The starting design was an 87-residue minibinder of three helices, modelled against a STAS/SEC14 domain-containing protein from Polyangiaceae.

Target sequence: MSDFSDRSYATTEEPDVLIGHYIGEVTAADVQRMAVVQKEFSANRTHLFLVIDLHRVTNLTSEARRAASAEPPDPSVPTHGTAVVGASFHLRVMMTMFFRAAKLLGRVSDFPVRFFDDMAPARRWFDERRRELGLRR

Starting binder sequence: NRLEELADELVERVIRELQERLPEIIKEIRREEGEEDDEEEVRRIAAAISREFERLSIEPFHDLALFALQHGDSGFASHFQAFLLAQ

Folding the sequences together gives this model.
């Protein structure tokens, strides 16, 4: 019944952190479920911080890729920081290429994303971001 | 249409730039991880990633280009998440 290999899931750290845990083969259903969770988490908030936990990811289906690109975010609830934890060397390279692509495509680069090995340094970075933005907690 | 043609042109330029810069990116990340300089290993890794990149499709970059042309900055974080998941 509790099988992590078939299902990505989310946890939270109050008041403003959403953690997406992706496990094994990431499917379109996983992505859609996470998008619903993020929408619900955002509903009574003015911002959020996002963690993308990749420690246990093995691959992503093509259907998941299309599902992930299908819905624009709610612009009234900005993501003030995205921490990617547990990313492999390969994924760090690909994400760095993506950052450079974004700069070439329109100089749209003001979404802070950083890589960490685990949650502790990610939390410290979020605290730095909160101080920079005048937020507390 | 005009936006799709512009997006195609931008994607072609992005792919060329990424392929040209990939060895430098790999060297920087390897250095940060404490790896020794090894030009042959860097070239091997770059070739493997380039083949994987072409095999996986450029669709996420095309979608990003269209989104950026249509929406500006406000939706970029969502497309970045989509790119991460596509990897």
């Amino acid at each position: 019944m509790s099988d992590f290999s078939d299902r990505s899931y989310a946890t939270t750290e109050e008041p403003d952190v959403l953690i997406g845990h992706y496990i094994g083969e990431v499917t379109a259903a996983d992505v859609q479920r996470m998008a619903v969770v993020q929408k619900e988490f955002s509903a009574n908030r003015t911002h959020l911080f996002l963690v993308i936990d990749l420690h246990r990811v093995t691959n992503l289906t093509s259907e998941a890729r299309r599902a992930a690109s299908a819905e624009p975010p709610d612009p009234s609830v900005p993501t003030h920081g995205t921490a990617v934890v547990g990313a492999s060397f390969h994924l760090r390279v690909m994400m760095t290429m993506f950052f450079r692509a974004a700069k070439l495509l329109g100089r749209v680069s003001d979404f802070p994303v950083r890589f960490f090995d685990d949650m502790a340094p990610a939390r410290r970075w979020f605290d730095e971001r909160r101080r920079e933005l005048g937020l507390r907690r | 249409n005009r936006l799709e043609e512009l997006a195609d042109e931008l994607v072609e330029r992005v792919i060329r730039e990424l392929q040209e810069r990939l060895p430098e990116i790999i060297k920087e990340i390897r250095r940060e991880e404490g790896e020794e300089d090894d030009e042959e290993e860097v070239r091997r890794i770059a070739a493997a990633i380039s083949r994987e990149f072409e095999r996986l499709s450029i669709e996420p970059f095309h979608d990003l280009a269209l989104f950026a042309l249509q929406h500006g900055d406000s939706g970029f974080a969502s497309h970045f998440q989509a790119f991460l998941l596509a990897q």

The binder's first two helices lay along a largely nonpolar, helical stretch of the target running from F89 to L105. The first offered a stripe of aliphatic side chains, including V14, L18, L22 and I26, and ended with E32 and E33 paired to the target's R92. The second contributed I49, F53, F61 and L64, along with a hydrogen bond from E52 to the target's H90. The third reached further target residues, among them Y22, L60 and F111. All structures here were computed, and every gain, loss or preservation of binding was a prediction rather than a measurement.

Each variant was built on the current lead, initially the starting design, and compared with it. The first carried I29M, at a binder position touching the target's F89, R92 and V93. Predicted binding was essentially unchanged, and the substitution was not kept. Methionine met the same residues, while the binder's I26 and E33 gained contact with the target's F89 and its E32 lost the salt bridge to R92. The site apparently accepted a flexible side chain as readily as a branched one.

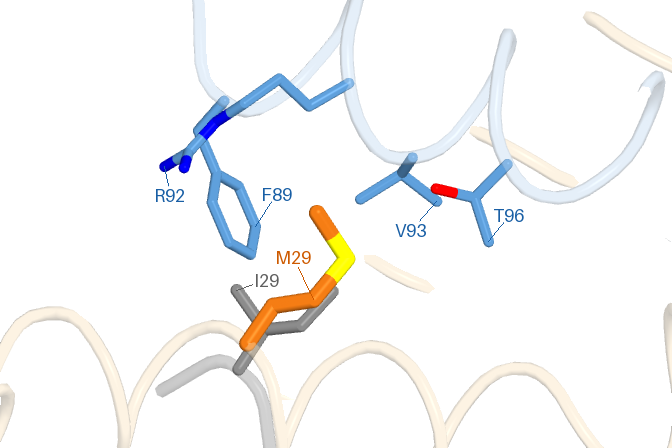
I29M is shown by the target's F89, R92, V93 and T96, with the old side chain in gray, the new one in orange and target residues in blue. These views use one predicted model apiece and draw its polar contacts as dashes; only those that persist from model to model count as bonds in the text.

The second variant combined L10V and L85F. In the first helix, L10 had rested on the target's L105, and in the third, L85 had met the target's Y22 and L60. The pair was predicted to impair binding and was set aside. The model could not place this binder reliably. Valine may have been too short or phenylalanine too bulky, but their effects could not be separated.

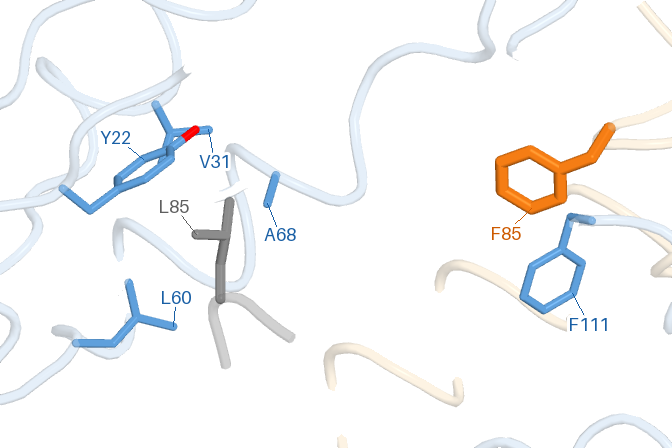
L85F is shown with the target's Y22, V31, L60, A68 and F111, the variant laid onto the earlier design's pose.

R30E reversed the charge of a binder residue that lay against the target's F89. The predicted effect was negative, and arginine stayed. No dependable pose emerged, so any explanation was tentative. Arginine can lay its long chain and flat, cationic end against an aromatic ring, an interaction that the shorter, anionic glutamate would reproduce poorly.

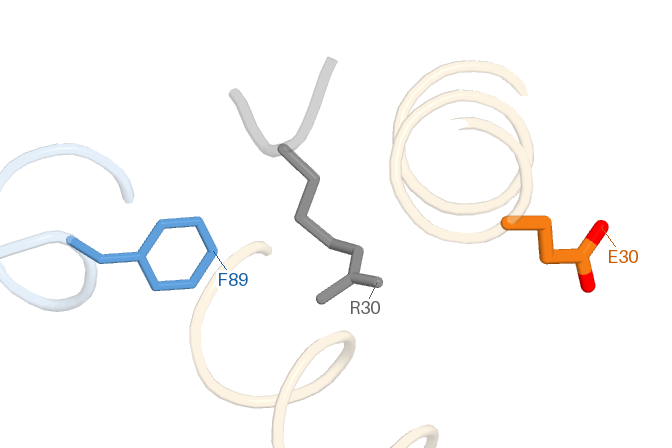
R30E is shown near the target's F89, the variant laid onto the earlier design's pose.

L56E replaced a leucine in the second helix that had no consistent contact with the target. It was predicted to improve binding, and this variant became the current lead. The pose shifted, and the binder's L64 left the target's F98. Glutamate made no consistent contact either, so direct interactions did not explain the gain. An acid may have suited the neighborhood of the target's R65, though no salt bridge was established in this model.

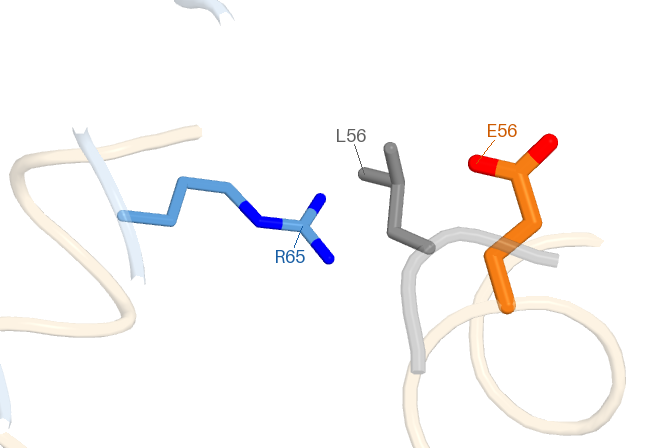
L56E is shown with the target's R65.

R13Y and L18K were introduced together in the first helix. R13 had no regular partner, whereas L18 sat against the target's M97, R100 and A101. The result was a large predicted loss, with no trustworthy pose, and both were dropped. Lysine was the likelier cause, since it would bring a positive charge onto a nonpolar patch beside a target arginine, but the tyrosine was not tested alone.

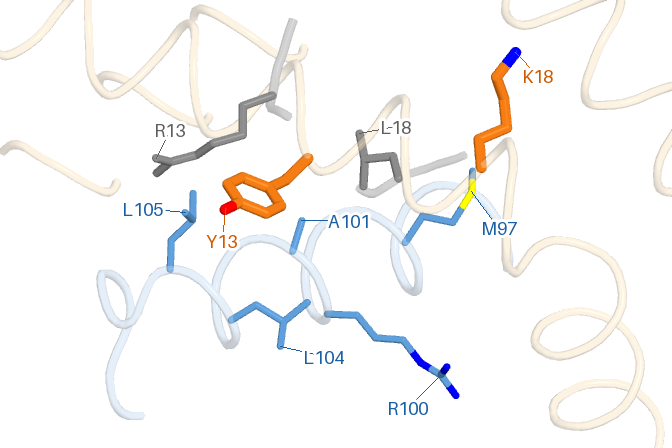
L18K and R13Y are shown with the target's M97, R100, A101, L104 and L105.

The next variant paired E33M with L84Y. E33 had formed a salt bridge with the target's R92, while L84, in the shifted pose, had no stable contact. The combination was predicted to stabilize the complex and became the current lead. M33 lay against the target's F89 and R92, and Y84 remained unengaged. The binder's F67 gained the target's R107, while its E32 and I49 lost R92 and H90, respectively. Covering an aromatic ring and an arginine's hydrocarbon stem may have been worth more than exposed ion pairs, although the gain belonged to both substitutions jointly.

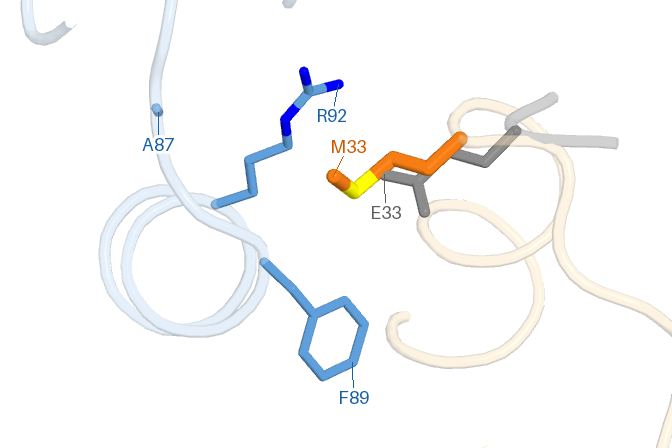
E33M is shown with the target's A87, F89 and R92.

I25Q and I49E made two binder isoleucines polar. I25 had contacted the target's T96 and R100, and I49 the target's V93. By the model, this variant was less likely to bind, and it was not retained. Q25 only grazed the target's T96, M97 and R100, and the binder's F53 lost M94. E49 stayed against V93 and hydrogen-bonded to the target's H90, and the binder's E56 gained a backbone hydrogen bond with R65. The new bonds apparently did not repay the lost nonpolar contact and the cost of stripping water from polar groups.

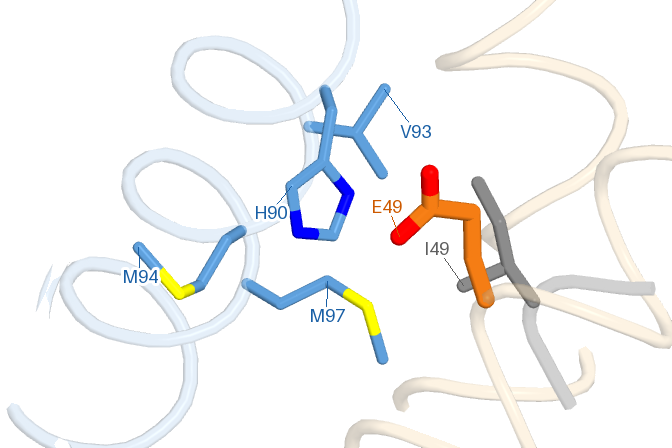
I49E is shown with the target's H90, V93, M94 and M97.

F80I altered a third-helix residue that had touched the target in the starting design but no longer did so consistently. The predicted effect was neutral, and the current lead stood. Isoleucine reached the target's G106 and V108, but these contacts, probably peripheral, brought no evident benefit.

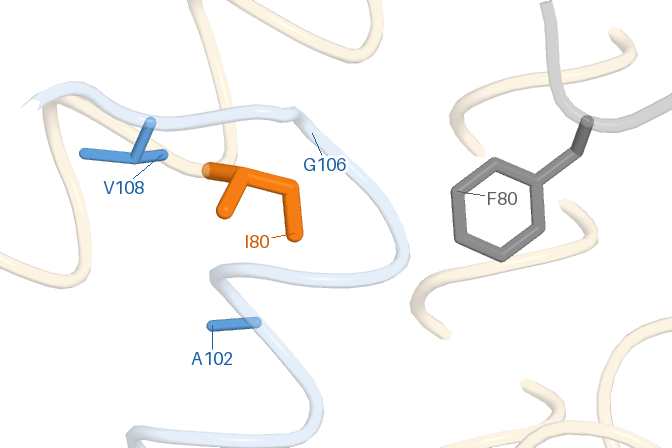
F80I is shown with the target's A102, G106 and V108, the old binder laid onto the new pose.

F80M put a flexible side chain in place of the same unengaged phenylalanine. Binding was predicted to be preserved, and the substitution was not adopted. Methionine found no lasting partner. With aromatic, branched and linear side chains faring alike, position 80 seemed to contribute little in this pose.

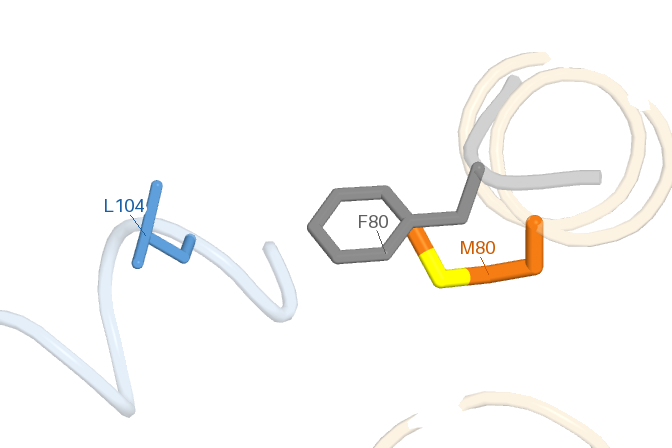
F80M is shown with the target's L104.

I26V removed one carbon from a binder side chain resting on the target's F89 and V93. There was no clear predicted gain or loss, so isoleucine remained. Valine kept both contacts, and the binder's F61 additionally met the target's M97. A slightly smaller branched hydrocarbon seemed sufficient to cover this patch.

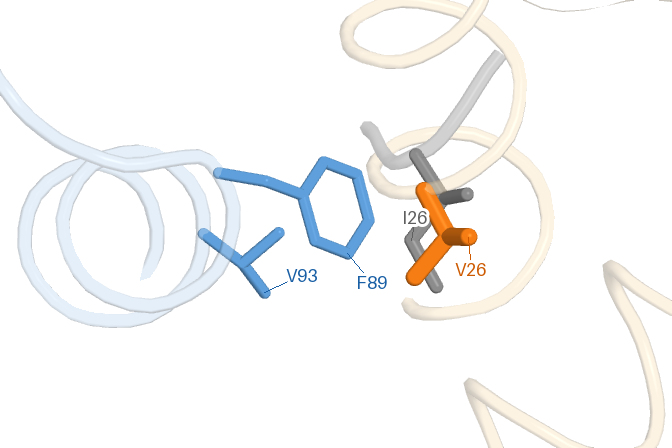
I26V is shown with the target's F89 and V93.

E17P was then combined with E59R. The binder's E17 had only brushed the target's L104, while E59 lay against the target's R66 and formed a salt bridge with it. The variant was predicted to destabilize the complex and was discarded. P17 had no persistent contact, and R59 still touched R66, now placing like charges together. That repulsion could have been responsible, as could proline, which lacks the backbone amide hydrogen needed in the middle of a helix.

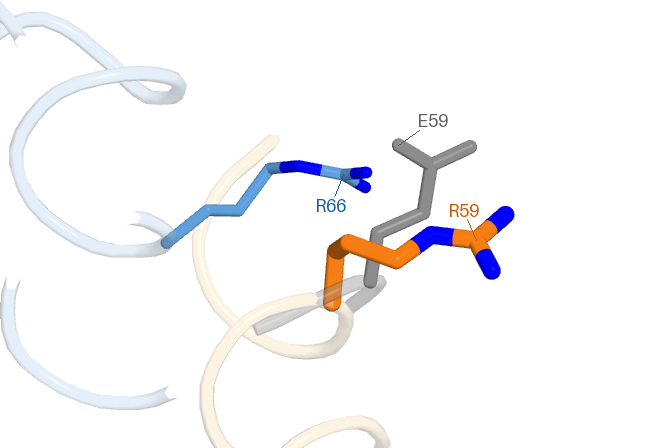
E59R is shown with the target's R66.

A65R and F67D placed charges in the second helix, where A65 had touched the target's L105 and F67 the target's R107. The predicted effect was negative, and neither was kept. The new arginine made no regular contact, and D67 touched R107 without forming a salt bridge. The binder's V11 gained L105, while its L64 lost the target's S69. The variant appeared to have given up nonpolar surface without obtaining an ion pair in return.

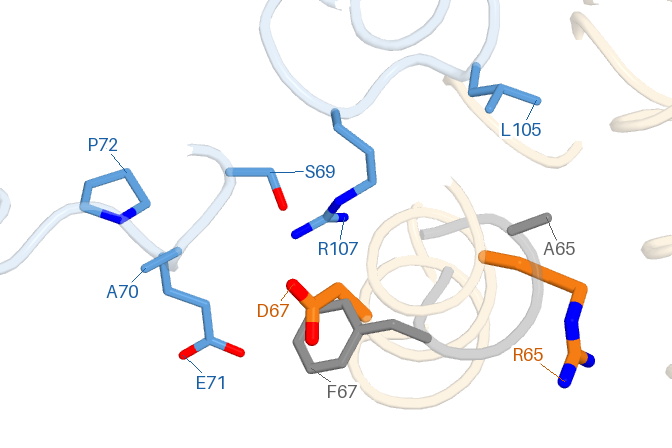
F67D and A65R are shown with the target's S69, A70, E71, P72, L105 and R107.

L22Y and L64Y exchanged two binder leucines for tyrosines. L22 had rested on the target's M97, and L64 among the target's S69, A102, L105 and R107. Together they were predicted to impair binding severely, and the current lead was unchanged. The model settled on no reliable arrangement. A rigid ring with a polar tip may have crowded either site, or both.

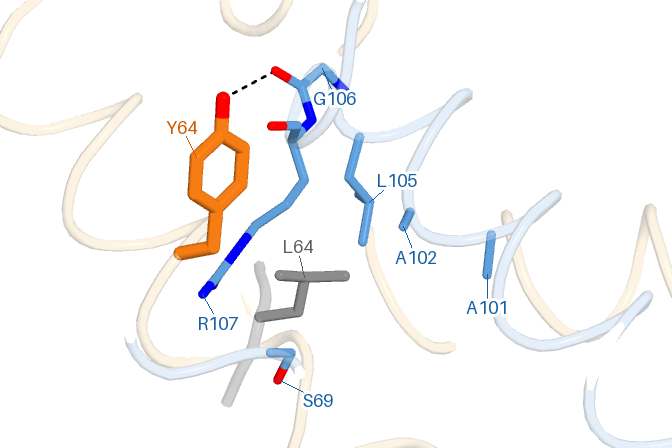
L64Y is shown with the target's S69, A101, A102, L105, G106 and R107.

L18F and L22M changed neighboring turns of the first helix. Both leucines had contacted the target's M97, and L18 also its R100 and A101. This variant was far less likely to bind, by the model, and was dropped. Its pose could not be determined with confidence. Since both replacements were nonpolar, the loss suggested that shape mattered around M97 as well as hydrophobicity, although neither position was ever changed alone.

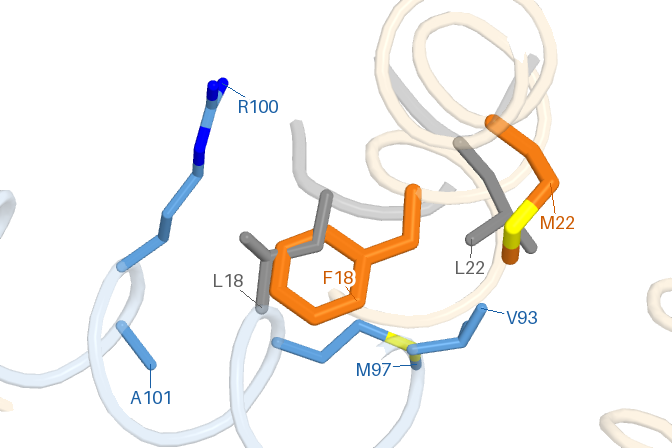
L18F and L22M are shown with the target's V93, M97, R100 and A101.

D63S and L64S shortened adjacent residues of the second helix. D63 had touched the target's R66 and formed a salt bridge with it, and L64 had met the target's S69, A102, L105 and R107. Predicted binding stayed about level, and the pair was not carried forward. S63 lost its partner, while S64 lay against R107 and hydrogen-bonded to it. The binder's E59 and F67 lost contact with R66 and R107, but its I49, E52 and F53 gained the target's H90, M94 and F98, respectively. These gains may have offset the losses, and leucine at position 64 seemed dispensable in this setting.

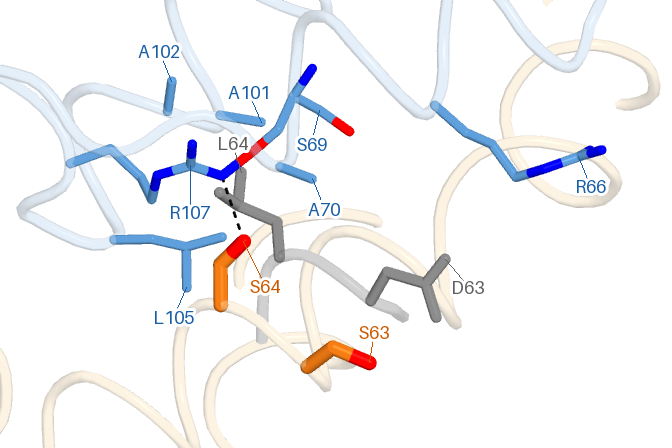
L64S and D63S are shown with the target's R66, S69, A70, A101, A102, L105 and R107.

I29T was paired with A68Q. The binder's I29 had contacted the target's F89, R92 and V93, while A68 had only skimmed the target's L105 and R107. The outcome was a predicted gain, and the variant became the current lead. T29 kept the same partners, and Q68 lightly touched L105, G106 and R107. The binder's L18, I49 and E52 gained the target's L104, H90 and M94, while its F53, L64 and F67 lost M94, S69 and R107, respectively. A small reseating may have helped, but the contacts singled out neither substitution.

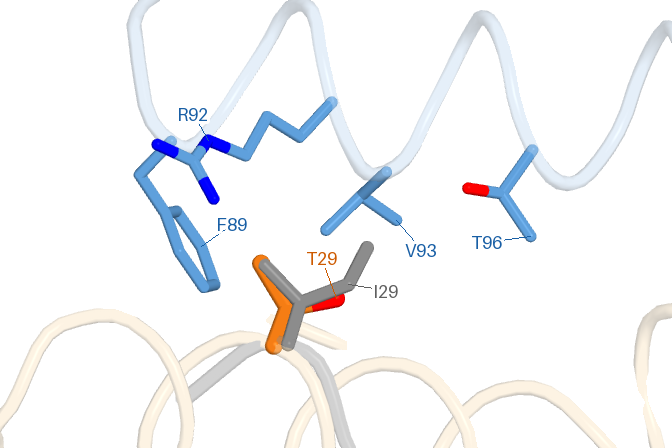
I29T is shown with the target's F89, R92, V93 and T96.

I26K put lysine in place of the binder isoleucine lying on the target's F89 and V93. It was predicted to destabilize the complex greatly and was rejected. No credible pose was found. Given that valine had been tolerated here, the likely difficulty was forcing a long, charged side chain into a nonpolar site.

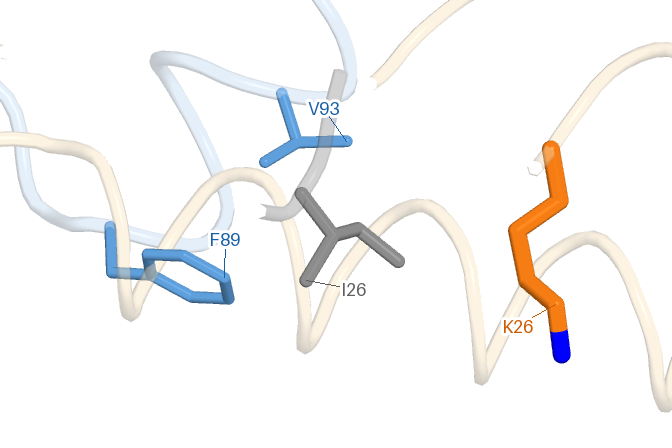
I26K is shown with the target's F89 and V93, the variant laid onto the earlier design's pose.

The best design overall therefore carried I29T, E33M, L56E, A68Q and L84Y. It was predicted to bind far better than the starting design, and its interface was modelled with confidence.

Final binder sequence: NRLEELADELVERVIRELQERLPEIIKETRREMGEEDDEEEVRRIAAAISREFERESIEPFHDLALFQLQHGDSGFASHFQAFYLAQ

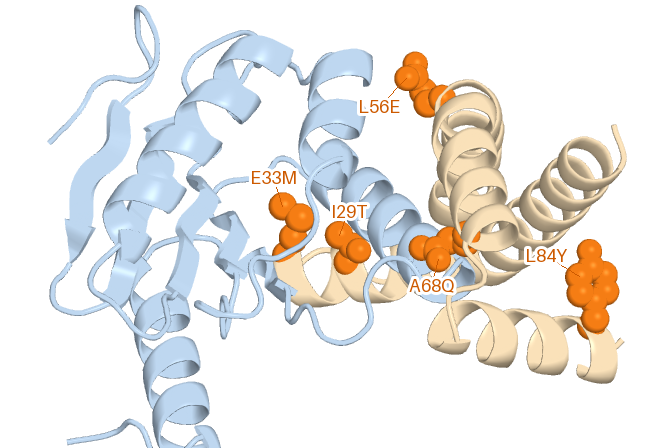
The whole final complex is shown with the target in pale blue, the binder in pale orange and the side chains that differ from the start as orange spheres.

For this target, the predictions favored a closely fitted nonpolar stripe along the helix from F89 to L105. On the binder, that meant leucines at 18 and 22 over the target's M97, isoleucine or valine at 26 against F89 and V93, and isoleucines at 25 and 49. The binder's V14, F53 and F61 completed this surface, though they were never varied. Near the target's F89, the favored design held arginine at 30 and methionine at 33, while position 29 accepted isoleucine, methionine or threonine. The third helix retained little contact beyond F76 on the target's L105.

At the edge, the predictions favored acids in the second helix facing the target's arginines. In the final model, the binder's E56 paired with R65 and its D63 with R66, although the latter bridge appeared expendable, and its E52 hydrogen-bonded to H90. They disfavored lysine at binder position 26 and glutamate at 30. On the less direct evidence of paired substitutions, they also argued against polar or aromatic replacements in the middle of the stripe, proline within the first helix, and a positive charge facing the target's R66.